A nanobody against immunity protein 8

The target is immunity protein 8 of a polymorphic toxin system from Nocardiopsaceae, or possibly one domain of it.

Target sequence: MSTFVIEKFTPEIHTLIIAPAGVCPDMRERWSYELFCDDRLIFAGSDLGSPSGVTEDEVAAHALLWLTLQPGDTDEEYFADYTPDQRAWCAENAETLSMCLYDENGSDVMDLSPYRVED

Starting nanobody, numbered sequentially along the chain: QVQLQESGGGLVQAGGSLRLSCAASGGTFRLYDMAWFRQAPGKAREFAAGIDALFGSTDYEDSVKGRFTISRDNAKNTMYLQMNSLKPEDTAVYYCAARRMSNGLIARRPEDYKYWGKGTQVTVSS

In silico complex, binder last:
Amino acid sequence: MSTFVIEKFTPEIHTLIIAPAGVCPDMRERWSYELFCDDRLIFAGSDLGSPSGVTEDEVAAHALLWLTLQPGDTDEEYFADYTPDQRAWCAENAETLSMCLYDENGSDVMDLSPYRVED
Amino acid sequence: QVQLQESGGGLVQAGGSLRLSCAASGGTFRLYDMAWFRQAPGKAREFAAGIDALFGSTDYEDSVKGRFTISRDNAKNTMYLQMNSLKPEDTAVYYCAARRMSNGLIARRPEDYKYWGKGTQVTVSS
């Protein structure tokens, strides 16, 4: 289990939690994820798959990319099952929070290790 | 709105090789799961190979495993299918397909994919 606390890009503090959740049918590793905005749970699931041998930091970066998608990045059908609270969160926070996937020069770094909380 | 265009098809003798390309435009390519489907004469369109957007994981239909290799180059907005050791039963129209990224699992059904190319013919002579 790995916890990532992001205090930099939004007024709210976001917490991303990644944990092993078994194996997918195609022999991929499966992960659970939870994304909090302050104390409110915004997204949770246990169906994120990855290859074997990826680190929890890499899984977290891909989960964050996936959870912060915007309508301009993908079709509106992607958001069809979002609750009103999830849609409001996306409108207010998703673009800004995704900035943790870039370095200070605006390049896509995909590295959440700076936000990892020590065990 | 993603647009897909296949290239690289043609006539090849059994045992030969071909490399198919699928150029994508009109969207952010790195956010899409990609796949190749094929349709032989008189048969349904069937999954051949897929590659997911999140991790680049690959999956193959059993009949092409070890002979076909799917890959992607996000900088060039292009997906590839390297086809080696071709057999006459590989003769088909090959379609590239795309869907928005999901949870890292590779979908195998044609109805799971929203965007489709026009197809490219591969003919393998005996």
């Amino acid at each position: 289990m790995s916890t990532f606390v992001i205090e930099k890009f939004t007024p709210e503090i976001h917490t991303l939690i990644i944990a092993p959740a078994g194996v997918c049918p195609d022999m991929r590793e499966r992960w659970s994820y939870e994304l909090f905005c302050d104390d409110r749970l915004i997204f949770a699931g246990s169906d994120l798959g990855s290859p074997s041998g990826v680190t929890e930091d890499e899984v977290a970066a891909h989960a964050l990319l996936w959870l912060t998608l915007q309508p301009g990045d993908t079709d509106e059908e992607y958001f069809a099952d979002y609750t009103p609270d999830q849609r409001a969160w996306c409108a207010e926070n998703a673009e800004t929070l995704s900035m943790c996937l870039y370095d200070e020069n605006g390049s896509d770094v995909m590295d959440l290790s700076p936000y990892r909380v020590e065990d | 709105q993603v647009q897909l265009q296949e290239s690289g098809g043609g006539l090849v003798q059994a045992g030969g090789s071909l490399r198919l390309s699928c150029a994508a435009s009109g969207g952010t390519f790195r956010l899409y799961d990609m796949a190749w489907f094929r349709q032989a004469p008189g048969k349904a369109r069937e999954f051949a190979a897929g590659i997911d957007a999140l991790f680049g994981s690959t999956d193959y239909e059993d009949s092409v495993k070890g002979r076909f290799t799917i890959s992607r180059d996000n900088a060039k907005n292009t997906m590839y299918l390297q086809m080696n050791s071709l057999k006459p039963e590989d003769t088909a129209v090959y379609y590239c397909a795309a869907r928005r990224m999901s949870n890292g699992l590779i979908a195998r059904r044609p109805e799971d994919y929203k965007y489709w190319g026009k197809g490219t013919q591969v003919t393998v002579s005996s």

All structures and binding outcomes here are computer predictions, not measurements.

The first candidate swaps serine 102 to proline and leucine 105 to phenylalanine in the binder's CDR3 loop. Ser102 grazes the target's Trp66, and Leu105 its Asp26 and Arg28. The pair yields a looser predicted binder than the parent sequence, the best design so far. No reliable binding arrangement emerges, leaving the cause unclear.

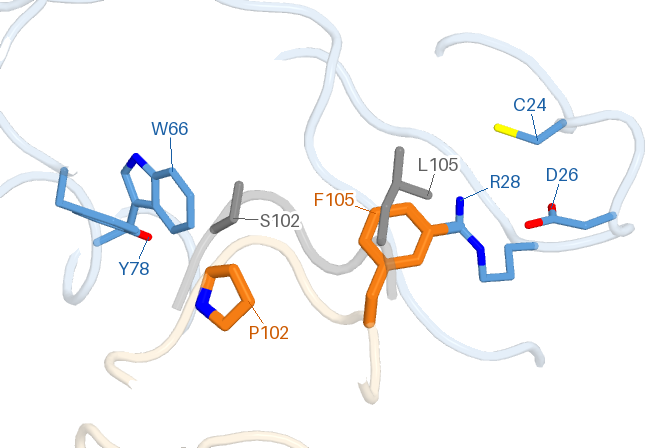
Leucine 105 to phenylalanine and serine 102 to proline near target Asp26, Arg28 and Trp66, with old side chains gray, new ones orange and target residues blue. Each close-up shows one of several predicted models, with close polar atoms joined by dashes; the description keeps to bonds found in a majority of the models.

The next candidate swaps arginine 100 to proline, serine 102 to proline and asparagine 103 to serine. Arg100 rests against the target's Tyr78, while Asn103 hydrogen-bonds to the target backbone at Asp47 and Gly49 and leans on its Trp66. Bearing these swaps, the binder is predicted to bind less strongly. Its placement is uncertain, though two prolines may overconstrain the loop.

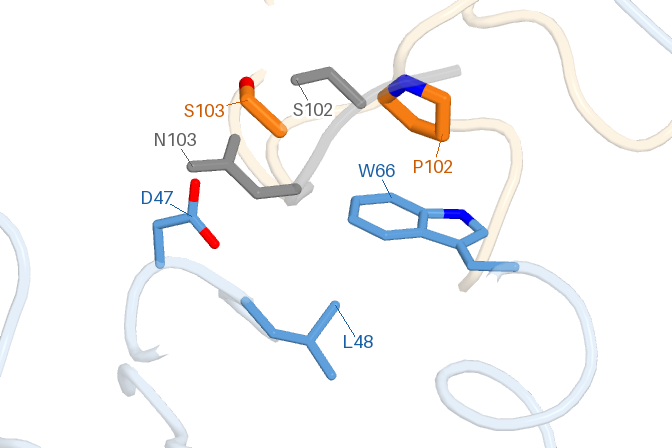
Asparagine 103 to serine and serine 102 to proline beside target Asp47, Leu48 and Trp66.

Another candidate swaps aspartate 52 to glutamate in CDR2, asparagine 103 to isoleucine and glycine 104 to valine. Asp52 brushes the target's Arg28, to which the backbone of Gly104 hydrogen-bonds. Modeling suggests a loss of affinity and gives no dependable complex. Adjacent branched side chains may suit this turn poorly.

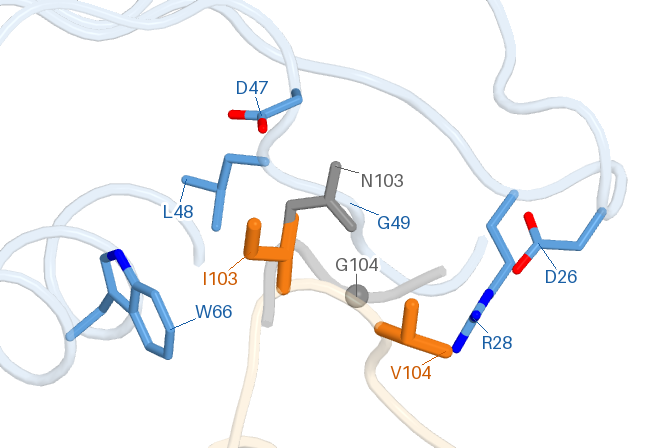
Asparagine 103 to isoleucine and glycine 104 to valine near target Arg28, Asp47, Gly49 and Trp66.

Leucine 31 to isoleucine, in CDR1, comes with serine 102 to isoleucine and asparagine 103 to serine. Leu31 lies against the target's Leu65 and Leu69. This candidate is expected to fall short of the parent sequence. With its position unresolved, no single swap can be blamed.

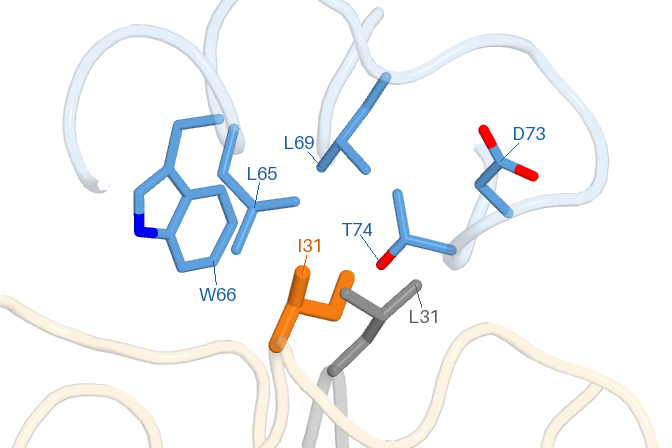
Leucine 31 to isoleucine beside target Leu65, Trp66 and Leu69.

Serine 102 to aspartate is combined with asparagine 103 to leucine and isoleucine 106 to leucine. Ser102 and Asn103 both meet the target's Trp66, whereas Ile106 has no lasting contact. When these swaps are introduced, the predicted complex is weaker and ill defined. An added negative charge may be unwelcome near the target's Asp47.

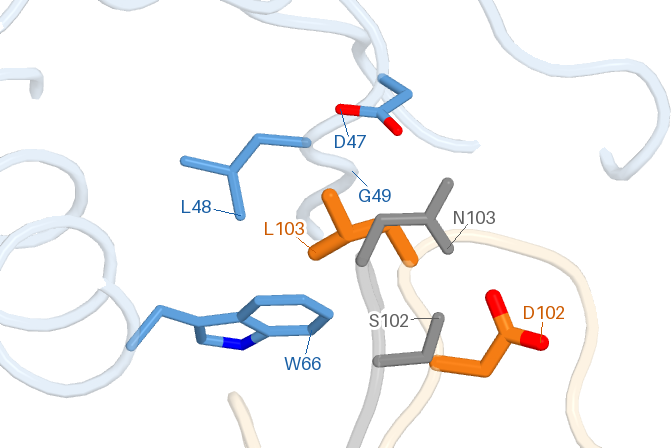
Asparagine 103 to leucine and serine 102 to aspartate near target Asp47, Gly49 and Trp66.

A further candidate swaps methionine 101 to proline, asparagine 103 to serine and leucine 105 to tryptophan. Met101 nestles against the target's Leu65, Trp66 and Leu69. This binder is predicted to stick worse than the parent sequence. It finds no convincing fit, perhaps because proline cannot reach that hydrophobic patch as methionine does.

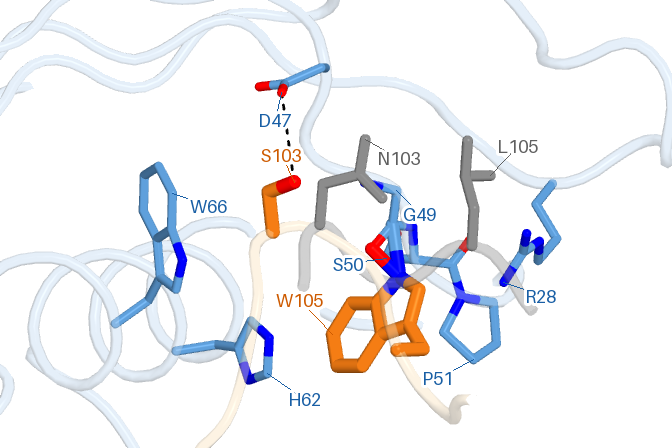
Asparagine 103 to serine and leucine 105 to tryptophan near target Arg28, Gly49 and Trp66.

Asparagine 103 to serine is next paired with leucine 105 to phenylalanine, altering residues that meet the target's Asp47, Gly49 and Trp66 and skim its Asp26 and Arg28. The pair yields a looser predicted binder, again without a trustworthy structure. Every aromatic tried at 105 has accompanied a loss, so a ring may fit badly there, though none is tested alone.

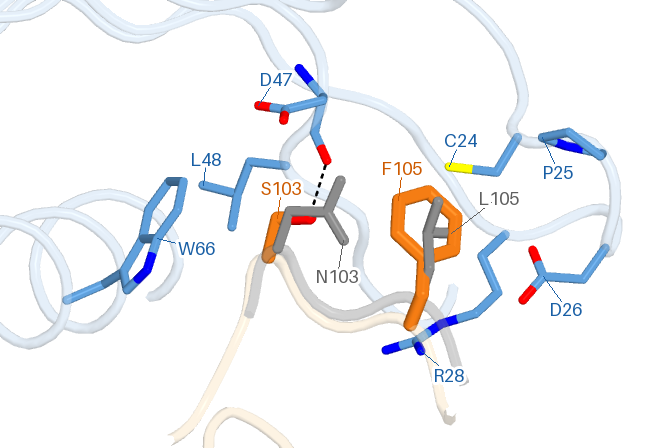
Asparagine 103 to serine and leucine 105 to phenylalanine near target Asp26, Arg28, Asp47 and Trp66.

Leucine 54 to phenylalanine, in CDR2, joins serine 102 to proline and asparagine 103 to serine. Leu54 touches the target's His62 and hydrogen-bonds to it through the backbone. Bearing these swaps, the binder is predicted to bind more strongly, and it becomes the parent sequence. Phe54 spreads over the target's Ala61, His62, Leu65 and Met110, while Pro102 makes no stable contact and Ser103 only faint ones. The binder's Phe55 gains contact with target Glu58, and its Asn74 and Arg100 hydrogen-bond to target Asp108 and Thr74, respectively. Both CDR3 swaps appeared in weaker candidates, so the ring's wider hydrophobic coverage is a plausible, unproven explanation.

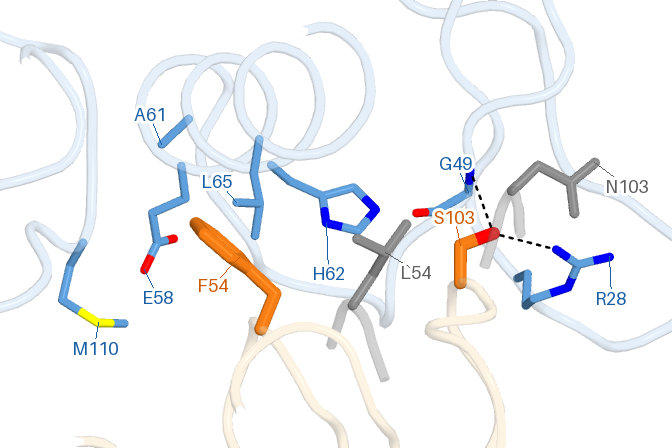
Leucine 54 to phenylalanine and asparagine 103 to serine near target Gly49, Ala61, His62, Leu65 and Met110.

The following candidate swaps leucine 31 to isoleucine and methionine 101 to threonine. Leu31 still touches the target's Leu65 and Leu69, while Met101 now sits against its His62. Modeling suggests a gain in affinity, and both swaps are carried forward. Ile31 adds the target's Trp66 and Thr74 to its contacts, Thr101 just reaches that tryptophan, and Pro102 forms a backbone hydrogen bond with target Gly49. The shorter threonine may let the loop settle closer. Isoleucine 31 also appeared in a weaker candidate, so any benefit seems to depend on its neighbors.

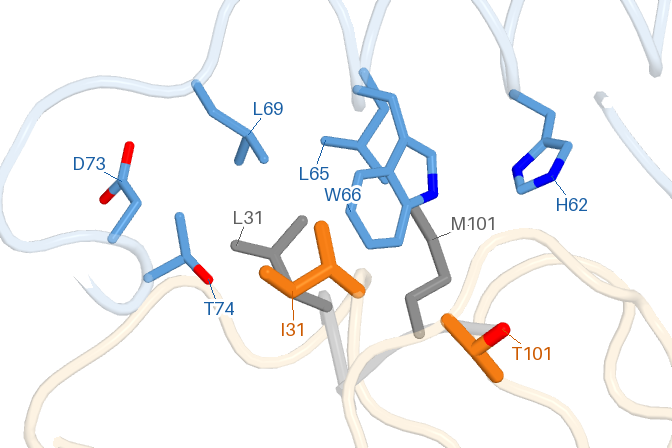
Leucine 31 to isoleucine and methionine 101 to threonine near target His62, Leu65, Trp66, Leu69 and Thr74.

Phenylalanine 55 to serine comes with serine 57 to glutamate and leucine 105 to asparagine. Phe55 covers the target's Ser50, Pro51, Val54, Glu58 and His62, Ser57 skims its Pro51, and Leu105 lies against its Asp26 and Arg28. The candidate is expected to fall far short of the parent sequence. No credible complex forms, plausibly because serine cannot replace the ring's broad nonpolar face.

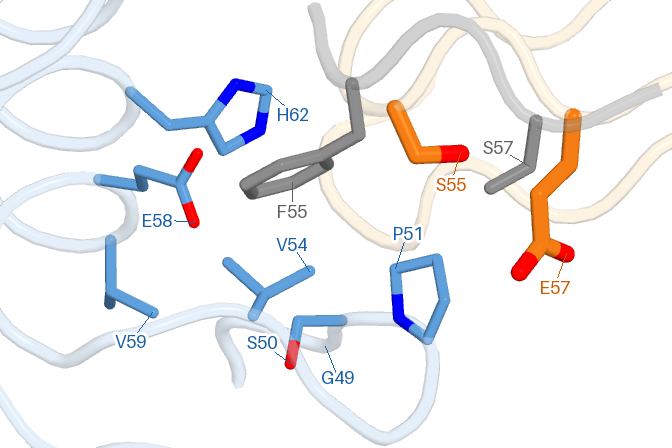
Phenylalanine 55 to serine and serine 57 to glutamate near target Pro51, Val54, Glu58 and His62.

In CDR1, a candidate swaps glycine 27 to histidine and arginine 30 to tyrosine. Gly27 grazes the target's Gly72 and Asp73. Arg30 lies along target Leu65, forms a salt bridge with Asp108 and hydrogen-bonds to the backbone of Leu101 and Val109. With these swaps, the predicted complex is much weaker. Tyr30 keeps the packing and hydrogen-bonds to target Tyr102, but the salt bridge and backbone bonds vanish. His27 finds no lasting partner, and the binder's Thr28 loses its hydrogen bond to target Asp73. A neutral ring probably cannot stand in for arginine's charge and hydrogen-bond donors.

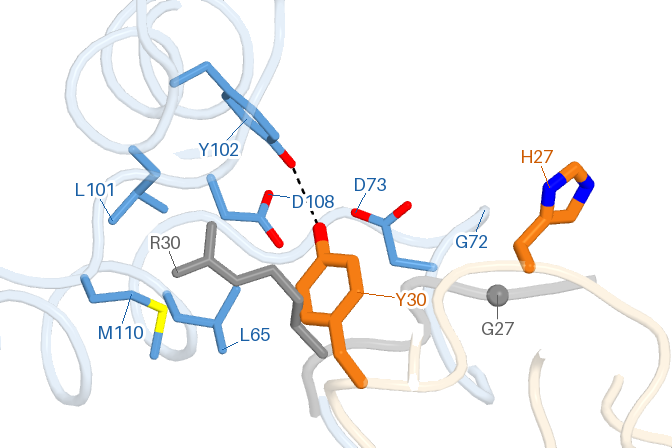
Arginine 30 to tyrosine and glycine 27 to histidine near target Asp73, Leu101, Tyr102 and Asp108.

Threonine 28 to asparagine is combined with aspartate 52 to glutamate and lysine 114 to glutamate. Thr28 hydrogen-bonds to the target's Asp73, Asp52 now has no stable contact, and Lys114 forms a salt bridge with target Asp75. This binder is predicted to stick far better and becomes the parent sequence. Asn28 bonds backbone to backbone with target Asp73, Glu52 brushes target His62, and Pro102 gains a backbone hydrogen bond to that histidine. However, Glu114 puts a like charge near target Asp75, and Arg100 loses its packing against target Thr74. These contacts do not readily explain so large a gain.

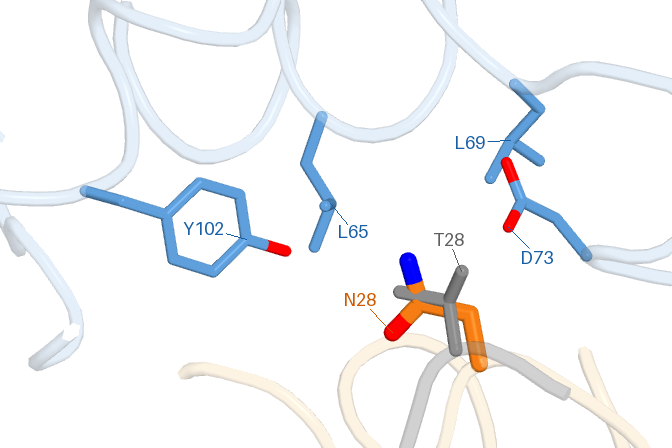
Threonine 28 to asparagine near target Leu69 and Asp73.

Another candidate swaps glycine 27 to phenylalanine, phenylalanine 54 to methionine and phenylalanine 55 to arginine. Gly27 skirts the target's Gly72 and Asp73, and the two rings cover the target's His62 and its surroundings. The swaps yield a far looser predicted binder with no settled position. Flexible chains probably replace the flat rings poorly, and bulk at 27 may also hurt.

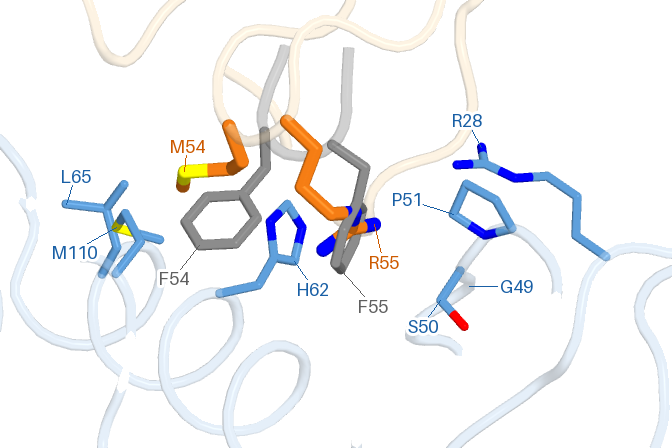
Phenylalanine 55 to arginine and phenylalanine 54 to methionine near target Pro51, His62, Leu65 and Met110.

Threonine 101 to lysine is paired with proline 102 to histidine. Thr101 grazes the target's Trp66, while Pro102 rests on it and makes backbone hydrogen bonds to target Gly49 and His62. Bearing these swaps, the binder is predicted to bind much less strongly. Lys101 reaches target His62, but His102 keeps only slight contact with the tryptophan, and the binder's Tyr32 loses its hydrogen bond to target Thr74. In this parent, proline's rigidity may hold the backbone in its bonding position.

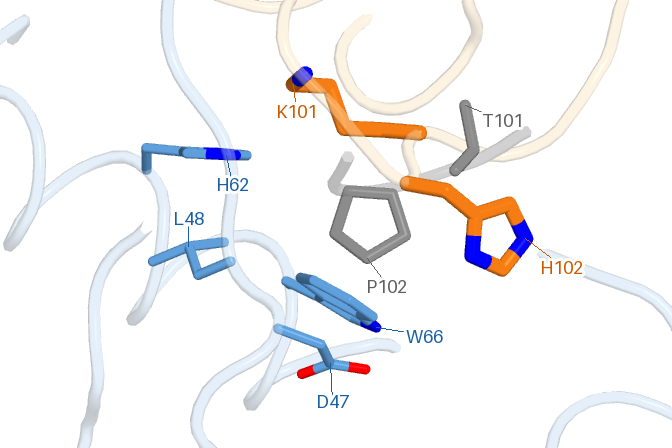
Proline 102 to histidine and threonine 101 to lysine near target Asp47, His62 and Trp66.

Phenylalanine 54 to tryptophan comes with proline 102 to tyrosine and leucine 105 to lysine. Phe54 covers the target's Ala61, His62, Leu65 and Met110, Pro102 holds its Gly49, His62 and Trp66, and Leu105 lies against its Arg28. Modeling suggests a large loss of affinity. Trp54 keeps the same partners, but the new tyrosine has no stable contact and Lys105 scarcely meets the like-charged arginine. The binder's Arg100 also loses its bonds to target Thr74 and Asp75. A disturbed CDR3 seems the likelier cause than the larger ring at 54.

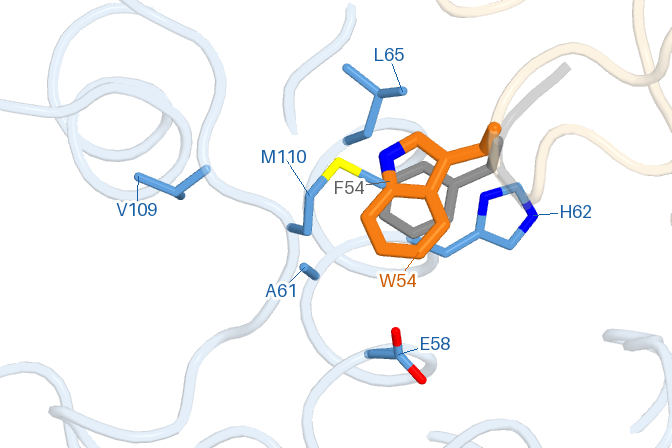
Phenylalanine 54 to tryptophan near target Ala61, His62, Leu65 and Met110.

The best design carries Asn28, Ile31, Glu52, Phe54, Thr101, Pro102, Ser103 and Glu114. It is predicted to bind far better than the starting nanobody, with a confidently modeled interface.

Final sequence: QVQLQESGGGLVQAGGSLRLSCAASGGNFRIYDMAWFRQAPGKAREFAAGIEAFFGSTDYEDSVKGRFTISRDNAKNTMYLQMNSLKPEDTAVYYCAARRTPSGLIARRPEDYEYWGKGTQVTVSS

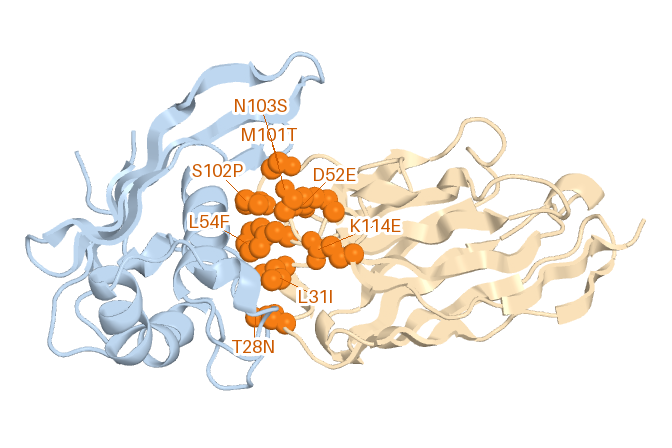
The final complex, with the target pale blue, the binder pale orange and side chains that differ from the start as orange spheres.

The predictions favor a binder that covers the target's helical face around His62, Leu65 and Trp66, with phenylalanines at binder positions 54 and 55 and a branched hydrophobic residue at 31. In CDR3 they favor a small residue at 101, leucine at 105 and, in the improved background, proline at 102, whose backbone bonds to target Gly49 and His62. Around this core, the binder's Arg30 and Arg100 pair with target Asp108 and Asp75, while its Asn28 and Tyr32 hydrogen-bond to target Asp73 and Thr74. The salt bridge from position 114 appears dispensable.

The predictions disfavor losing the ring at 55, the charge at 30 or the established proline at 102, as well as adding bulk at 27 or an aromatic at 105. Because every candidate combines swaps, each of these preferences remains an inference.